# Designing a minibinder against adenosylcobinamide kinase

Adenosylcobinamide kinase is a bacterial enzyme that helps build coenzyme B12. The site considered here spans several helices and loops, with both exposed hydrophobic side chains and charged ones.

Target sequence: MDKRIVFVTGGARSGKSTFALNLAMQHERRVFLATAEAFDGEMEARIRRHREERSDAFTTIEEPVGIGEALGRVPAGTGVVLLDCLTVWTGNLMYRFGEDESAIEREIESLLGVLRDPPCSVILVTNETGMGIVPENAMARRFRDMAGIINQRAATLSDEAWLLASGLPLRLK

The binder has 79 residues and three helices.

Starting sequence: DLEEILEEALSFIEHMSSDFSDDEEYREFVKELKKELEDRYEEIASSSDPAEADKEFQKAAFKFLIALYKFESYLEAKR

Modelled complex:
Amino acid sequence: MDKRIVFVTGGARSGKSTFALNLAMQHERRVFLATAEAFDGEMEARIRRHREERSDAFTTIEEPVGIGEALGRVPAGTGVVLLDCLTVWTGNLMYRFGEDESAIEREIESLLGVLRDPPCSVILVTNETGMGIVPENAMARRFRDMAGIINQRAATLSDEAWLLASGLPLRLK
Amino acid sequence: DLEEILEEALSFIEHMSSDFSDDEEYREFVKELKKELEDRYEEIASSSDPAEADKEFQKAAFKFLIALYKFESYLEAKR
């Protein structure tokens, strides 16, 4: 079996999304699993326009919270799932569940469970949150810590891990 | 204290926005987010229950953080 899990991280403007997209394009049947939730107004119109520009290359699934369940239900014959992104997913979990750590952990374990035996190749995109100076801000620390835990656990299960810096890929694993 | 929480949320948004600080469209979006968060703070601050107000405001701040990352993804794809 040639299923692979590829973990792609980097900061803003790092080229991580382009790198991940290029990896996904090596497969013939592609699913784009978007964690971004639909929002009202002008913001949503901008985001929808980008989705339409890529629609022929990917089948799109939008799932802000239950991504483990969604990943397990991708169509038979899917070659790759590009999951974009774990950072937004972290925020969705904290927004939806607040202080309910058990509910958050259940969603994390649901994803990890599927990643241990995925239905196809999976490319996970996330933001690197541990390399910058962190302000003295409890909200930022909680988000960073949760995102770090999720990123660490997903990267541990990946076969390849890449850090994108200034458009240049660095192999981590 | 709601005022301290508002300051933390605004500082958090400002910290997360620094990577695109040279992009005019991004700066305007961050400005809109800060205004919406301040407006939301004023709504919540009128609540009669301070503990629930703190929880509701933290949830609002995460909603706006999500919107910020969504907009950053848009900017990266646009380039």

All structures and outcomes here are computed: a prediction, not an assay, decides how each candidate fares. Each candidate makes substitutions in the running best binder, and these carry forward only if it improves on that design.

## The binder's loop and third helix

Asp19Arg with Phe20Arg and Phe29Asn is worth a look, because it impairs predicted binding. Originally, binder Phe20 rests against target Ala12 and Arg13, and binder Phe29 against target Met43. The candidate cannot be placed reliably. Losing two rings while adding positive charge near an arginine may be responsible.

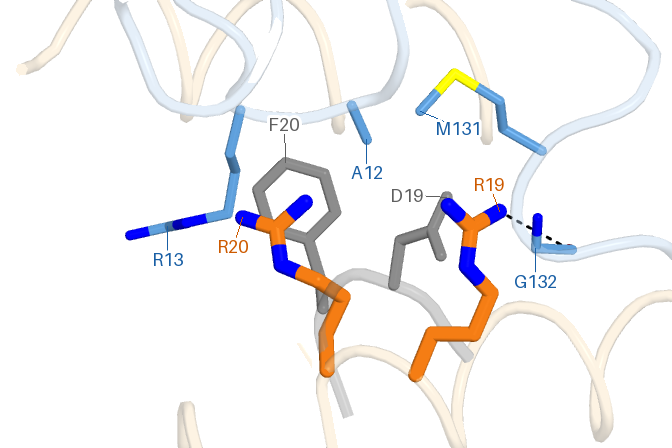
Phe20Arg and Asp19Arg near target Ala12 and Arg13, with old side chains gray, new ones orange and target residues blue. The close-ups each come from a single predicted structure, whose polar contacts are dashed; the description keeps to bonds found in a majority of the models.

With Phe62Trp and Tyr74Glu, predicted binding comes out stronger, giving a new running best. The larger ring at binder position 62 meets the same target patch of Met94, Tyr95, Met139 and Phe143. Binder position 74 trades packing against target Arg46 and His50 for a salt bridge to Arg51. Either change could account for the gain.

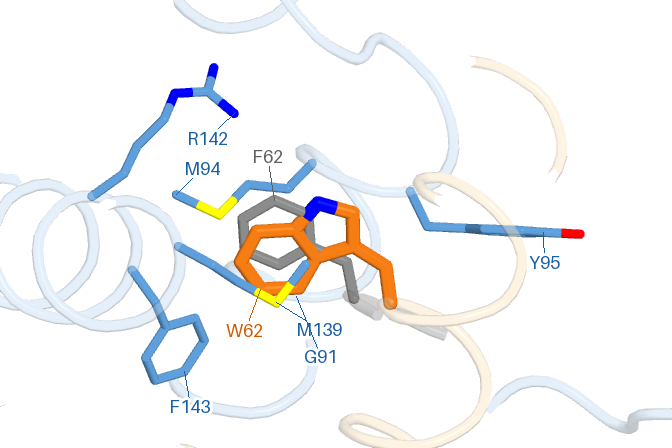
Phe62Trp among target Met94, Tyr95, Met139 and Phe143.

Relative to the running best, Lys70Glu strengthens the modelled association and is kept. The lysine forms a salt bridge with target Glu44 but lies close to the positive Arg51. Glutamate gives up that bridge, keeps the hydrogen bond to the target's Glu37 backbone, and adds contact with Phe39 and Val88. Relieved repulsion and extra packing probably outweigh the loss.

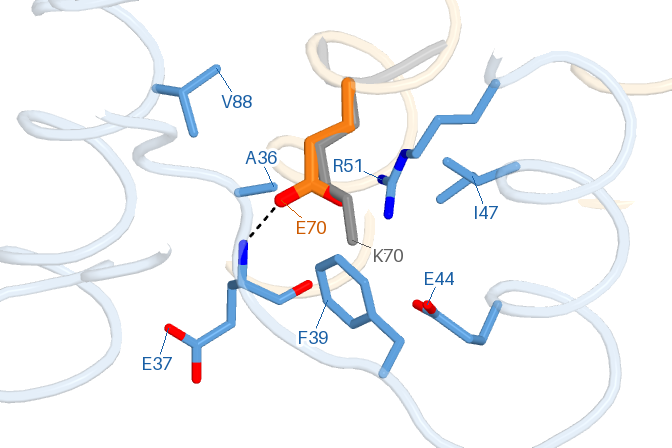
Lys70Glu near target Glu37, Phe39, Glu44, Arg51 and Val88.

## Around the target's charged helix

For Glu32Pro, the predicted outcome is a loss of affinity. The glutamate, in the binder's second helix, pairs with target Arg46. Proline makes no lasting contact, and the binder shifts. The lost bridge and proline's tendency to disrupt helices are both plausible causes.

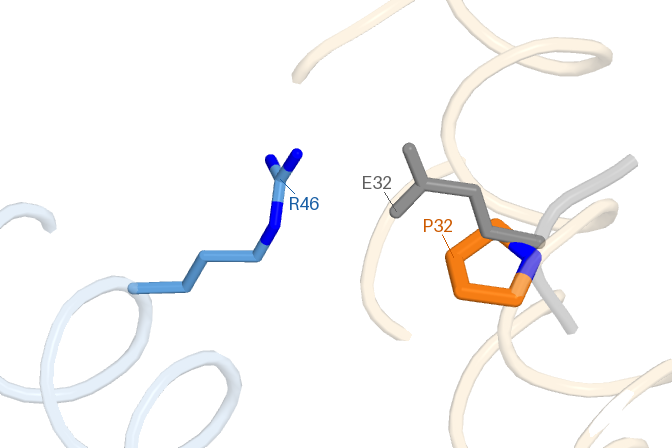
Glu32Pro beside target Arg46.

By the model's reckoning, the variant with His15Arg and Glu70Asp is a far weaker binder than the running best. Binder His15, in the first helix, and Glu70 originally hydrogen-bond to the target backbone at Ile133 and Glu37, respectively. No dependable arrangement emerges afterward. A longer arginine or a shorter aspartate could spoil these distance-sensitive bonds.

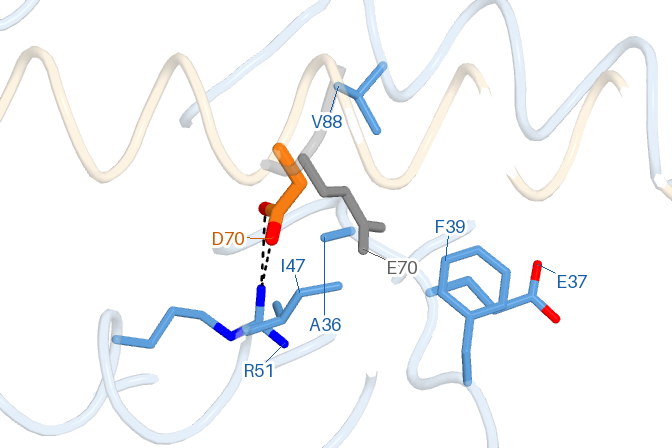
Glu70Asp with target Ala36, Glu37, Phe39 and Val88.

With Asp19Glu, Ala67Lys and Arg79Ser introduced, computed affinity rises, and all three carry forward. Binder Lys67 retains alanine's contact with target Phe39 and adds a salt bridge to Glu44. Binder Glu19 stays against target Ala12, while the previously unengaged binder position 79 now grazes target Thr18. The bridge is an appealing explanation, though it is not tested alone.

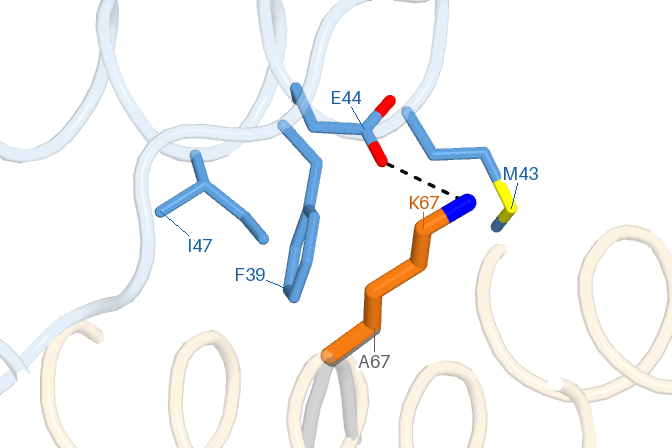
Ala67Lys near target Phe39 and Glu44.

Glu19Asp with Glu74Tyr is worth a look, because it hardly moves predicted binding, so the running best stays. Either acid at binder position 19 touches target Ala12. Binder Tyr74 loses the bridge to target Arg51 but lies against Ile47 and His50, so packing may compensate for charge pairing.

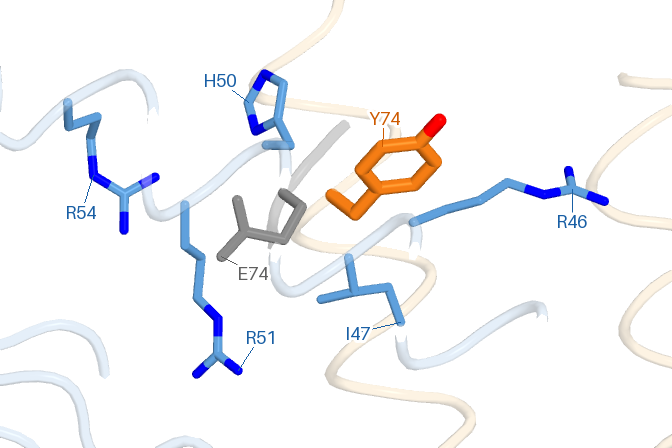
Glu74Tyr near target Ile47, His50 and Arg51.

## The binder's first and third helices

With Phe12Val and Ala61Leu, predicted binding comes out far weaker than for the running best. Binder Phe12 lies against target Ala140 and Phe143, whereas valine only brushes Asn137 and Ala140. Binder position 61 touches target Met139 either way. The missing ring is a likely cause, although the bulkier leucine may contribute.

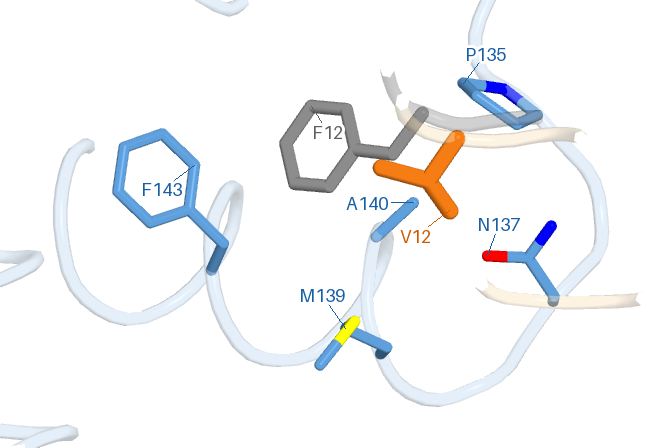
Phe12Val near target Asn137, Ala140 and Phe143.

Relative to the running best, Glu28Leu with Glu74Pro weakens the modelled association. Binder position 28 only skims target Arg46 in either form. Binder Pro74 loses the bridge to target Arg51, and the binder shifts, also separating its Glu76 from target Lys16. Since tyrosine appears tolerated at position 74, helix distortion seems a likelier cause than lost charge alone.

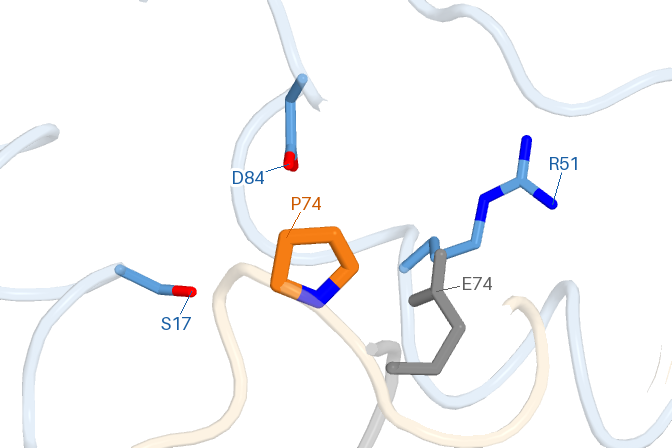
Glu74Pro near target Ser17 and Arg51, with the old binder laid onto the new pose.

For Leu65Val, Ile66Val and Glu76Asp, the prediction is a gain of affinity, and these shorter side chains are kept. Binder Val65 still meets target Met139, while binder Val66 keeps target Gly91 and exchanges Tyr95 for Asn92. Binder Asp76 preserves the salt bridge to target Lys16 and the hydrogen bond to Arg13's backbone. Such similar contacts do not explain the gain.

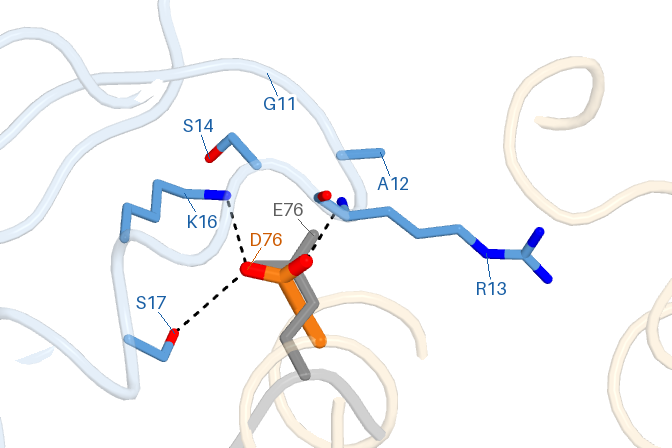
Glu76Asp beside target Arg13 and Lys16.

By the model's reckoning, the Phe12Leu variant is a weaker binder than the running best. Leucine keeps contact with target Met139 and Ala140 but no longer reaches Phe143. Valine also misses that residue, which suggests that this position needs the reach of an aromatic ring.

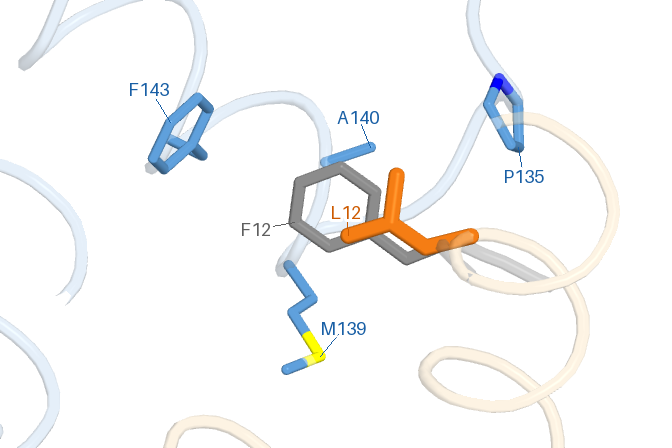
Phe12Leu near target Met139, Ala140 and Phe143.

With Glu8Arg and Lys63Thr introduced, computed affinity falls. Binder position 8 still touches target Asn137, and binder position 63 still meets target Phe39 and Tyr95. Nearby, target Met139 swaps contact with binder Ala61 for Ala9. These small differences leave the loss unexplained.

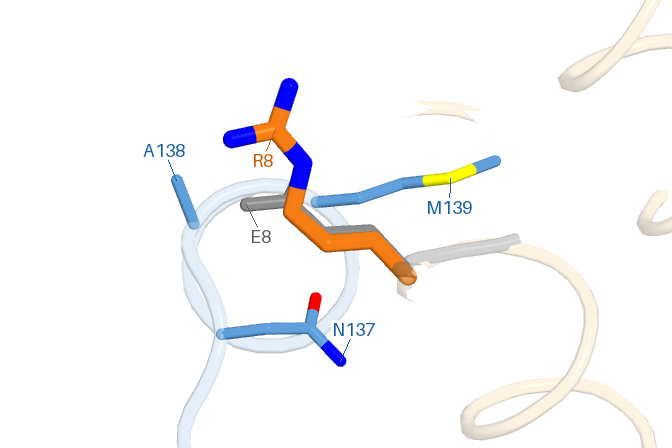
Glu8Arg near target Asn137, Ala138 and Met139.

Phe12Leu with Asp76Leu is worth a look, because it severely impairs predicted binding. Binder Leu12 retains only target Ala140. Binder Leu76 rests against target Ala12 and Arg13 but loses aspartate's hydrogen bond to that backbone and its bridge to Lys16. Phe12Leu alone costs less, so removing the acid probably adds to the damage.

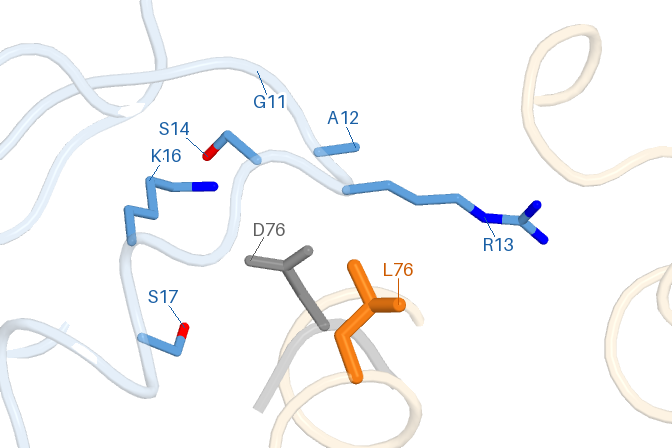
Asp76Leu beside target Ala12, Arg13 and Lys16.

## The target's hydrophobic patch

With Leu33Phe and Trp62Tyr, predicted binding comes out weaker than for the running best. Binder position 33, in the second helix, loses its contact with target Met43. Binder Tyr62 keeps target Met94, Tyr95 and Met139 and gains a hydrogen bond to Arg142, but misses Phe143. The new bond apparently cannot offset the reduced packing.

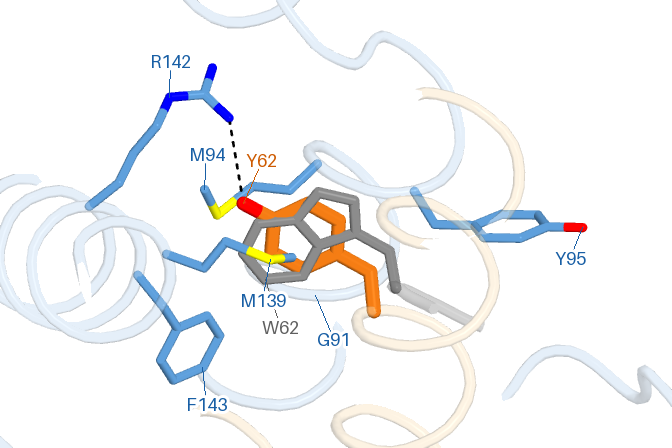
Trp62Tyr among target Met94, Tyr95, Met139, Arg142 and Phe143.

Relative to the running best, Phe20Tyr with Tyr69Leu strengthens the modelled association, and both are kept. Binder Tyr20 stays against target Ala12 and Arg13. Binder Leu69 keeps target Phe143 and moves from Thr87 to Val88, a reasonable partner for a nonpolar side chain. Elsewhere, binder Lys67 gains a bridge to target Asp40 and binder Glu32 loses its bridge to target Arg46, so the source of the gain is uncertain.

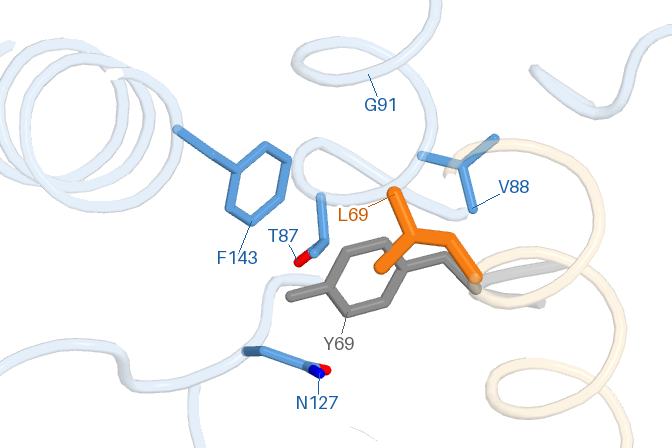
Tyr69Leu near target Thr87, Val88 and Phe143.

For Val66Phe, the predicted outcome is reduced affinity. The valine sits against target Phe39, Gly91 and Asn92. Phenylalanine leaves Asn92 and spreads onto target Met94, Tyr95 and Phe143, while binder Trp62 loses contact with Tyr95. The two binder rings may be competing for one surface.

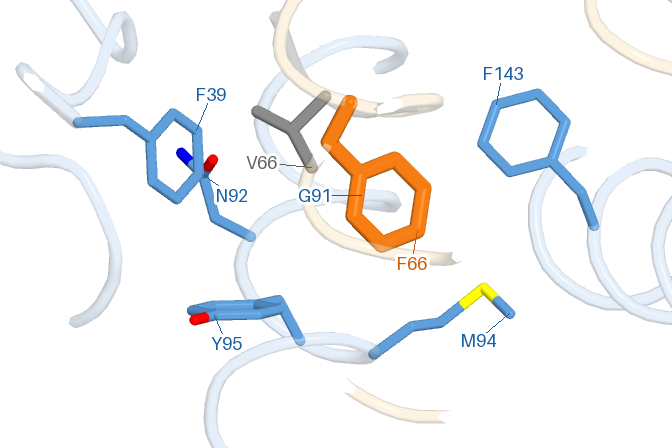
Val66Phe among target Phe39, Gly91, Met94, Tyr95 and Phe143.

By the model's reckoning, the variant with Glu19Asp, Trp62Phe and Phe71Met is a far weaker binder than the running best. Binder position 19 loses a backbone hydrogen bond to target Arg13, and binder position 71 moves from target Arg46 to His50. Binder Phe62 meets the same partners as tryptophan with a smaller ring. This candidate alone cannot separate the effects.

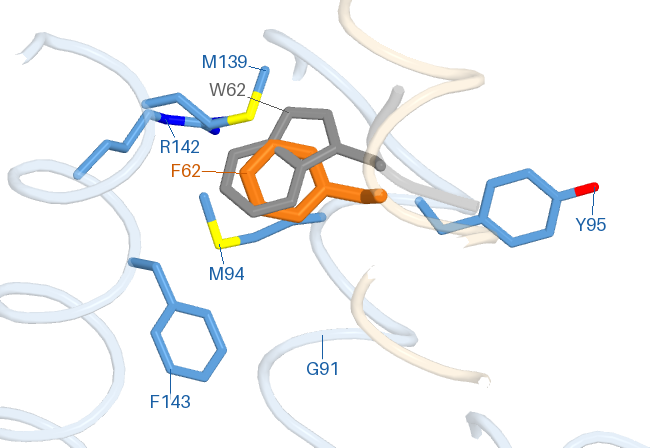
Trp62Phe among target Met94, Tyr95, Met139 and Phe143.

With Trp62Phe introduced alone, computed affinity falls sharply, so this substitution could suffice to explain the previous result. The ring's partners are unchanged, but binder Lys59 loses its hold on target Tyr95, and binder Lys67 its bridge to target Asp40. Tryptophan probably fills the patch better than phenylalanine or tyrosine, helping to seat the helix.

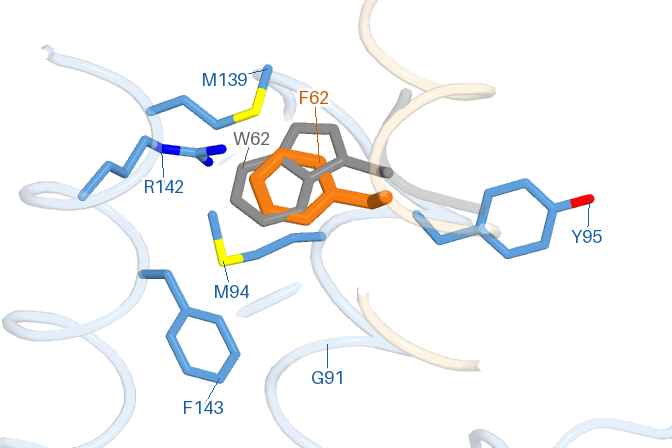
Trp62Phe with target Gly91, Met94, Tyr95, Met139 and Phe143.

## The whole interface

The overall best is the candidate that adds Phe20Tyr and Tyr69Leu, and it is predicted to bind far better than the start. It also carries Asp19Glu, Phe62Trp, Leu65Val, Ile66Val, Ala67Lys, Lys70Glu, Tyr74Glu, Glu76Asp and Arg79Ser.

Final sequence: DLEEILEEALSFIEHMSSEYSDDEEYREFVKELKKELEDRYEEIASSSDPAEADKEFQKAAWKFVVKLLEFESELDAKS

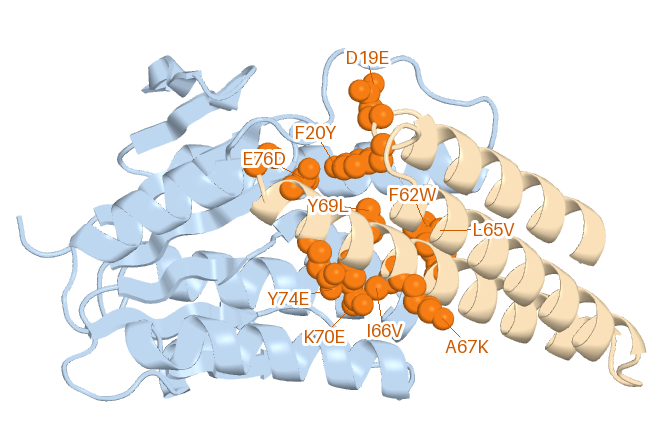
The final complex, with the target pale blue, the binder pale orange and side chains that differ from the start as orange spheres.

The predictions favor a binder that covers the target's hydrophobic patch around Met139 and Phe143 with tryptophan at position 62 and phenylalanine at 12, beside a compact residue such as valine at 66. They also favor glutamate at binder position 70, reaching the target's Glu37 backbone, and an acid at binder position 76, facing target Lys16. Binder Tyr20, Lys67 and Leu69 fit well but are only tested alongside other changes, and position 74 appears to accept glutamate or tyrosine.

The predictions argue against smaller side chains at binder positions 12 and 62, a bulky ring at 66, lysine at 70, a nonpolar residue at 76 and prolines within the helices. More tentatively, they also disfavor positive charge in the binder loop beside target Arg13.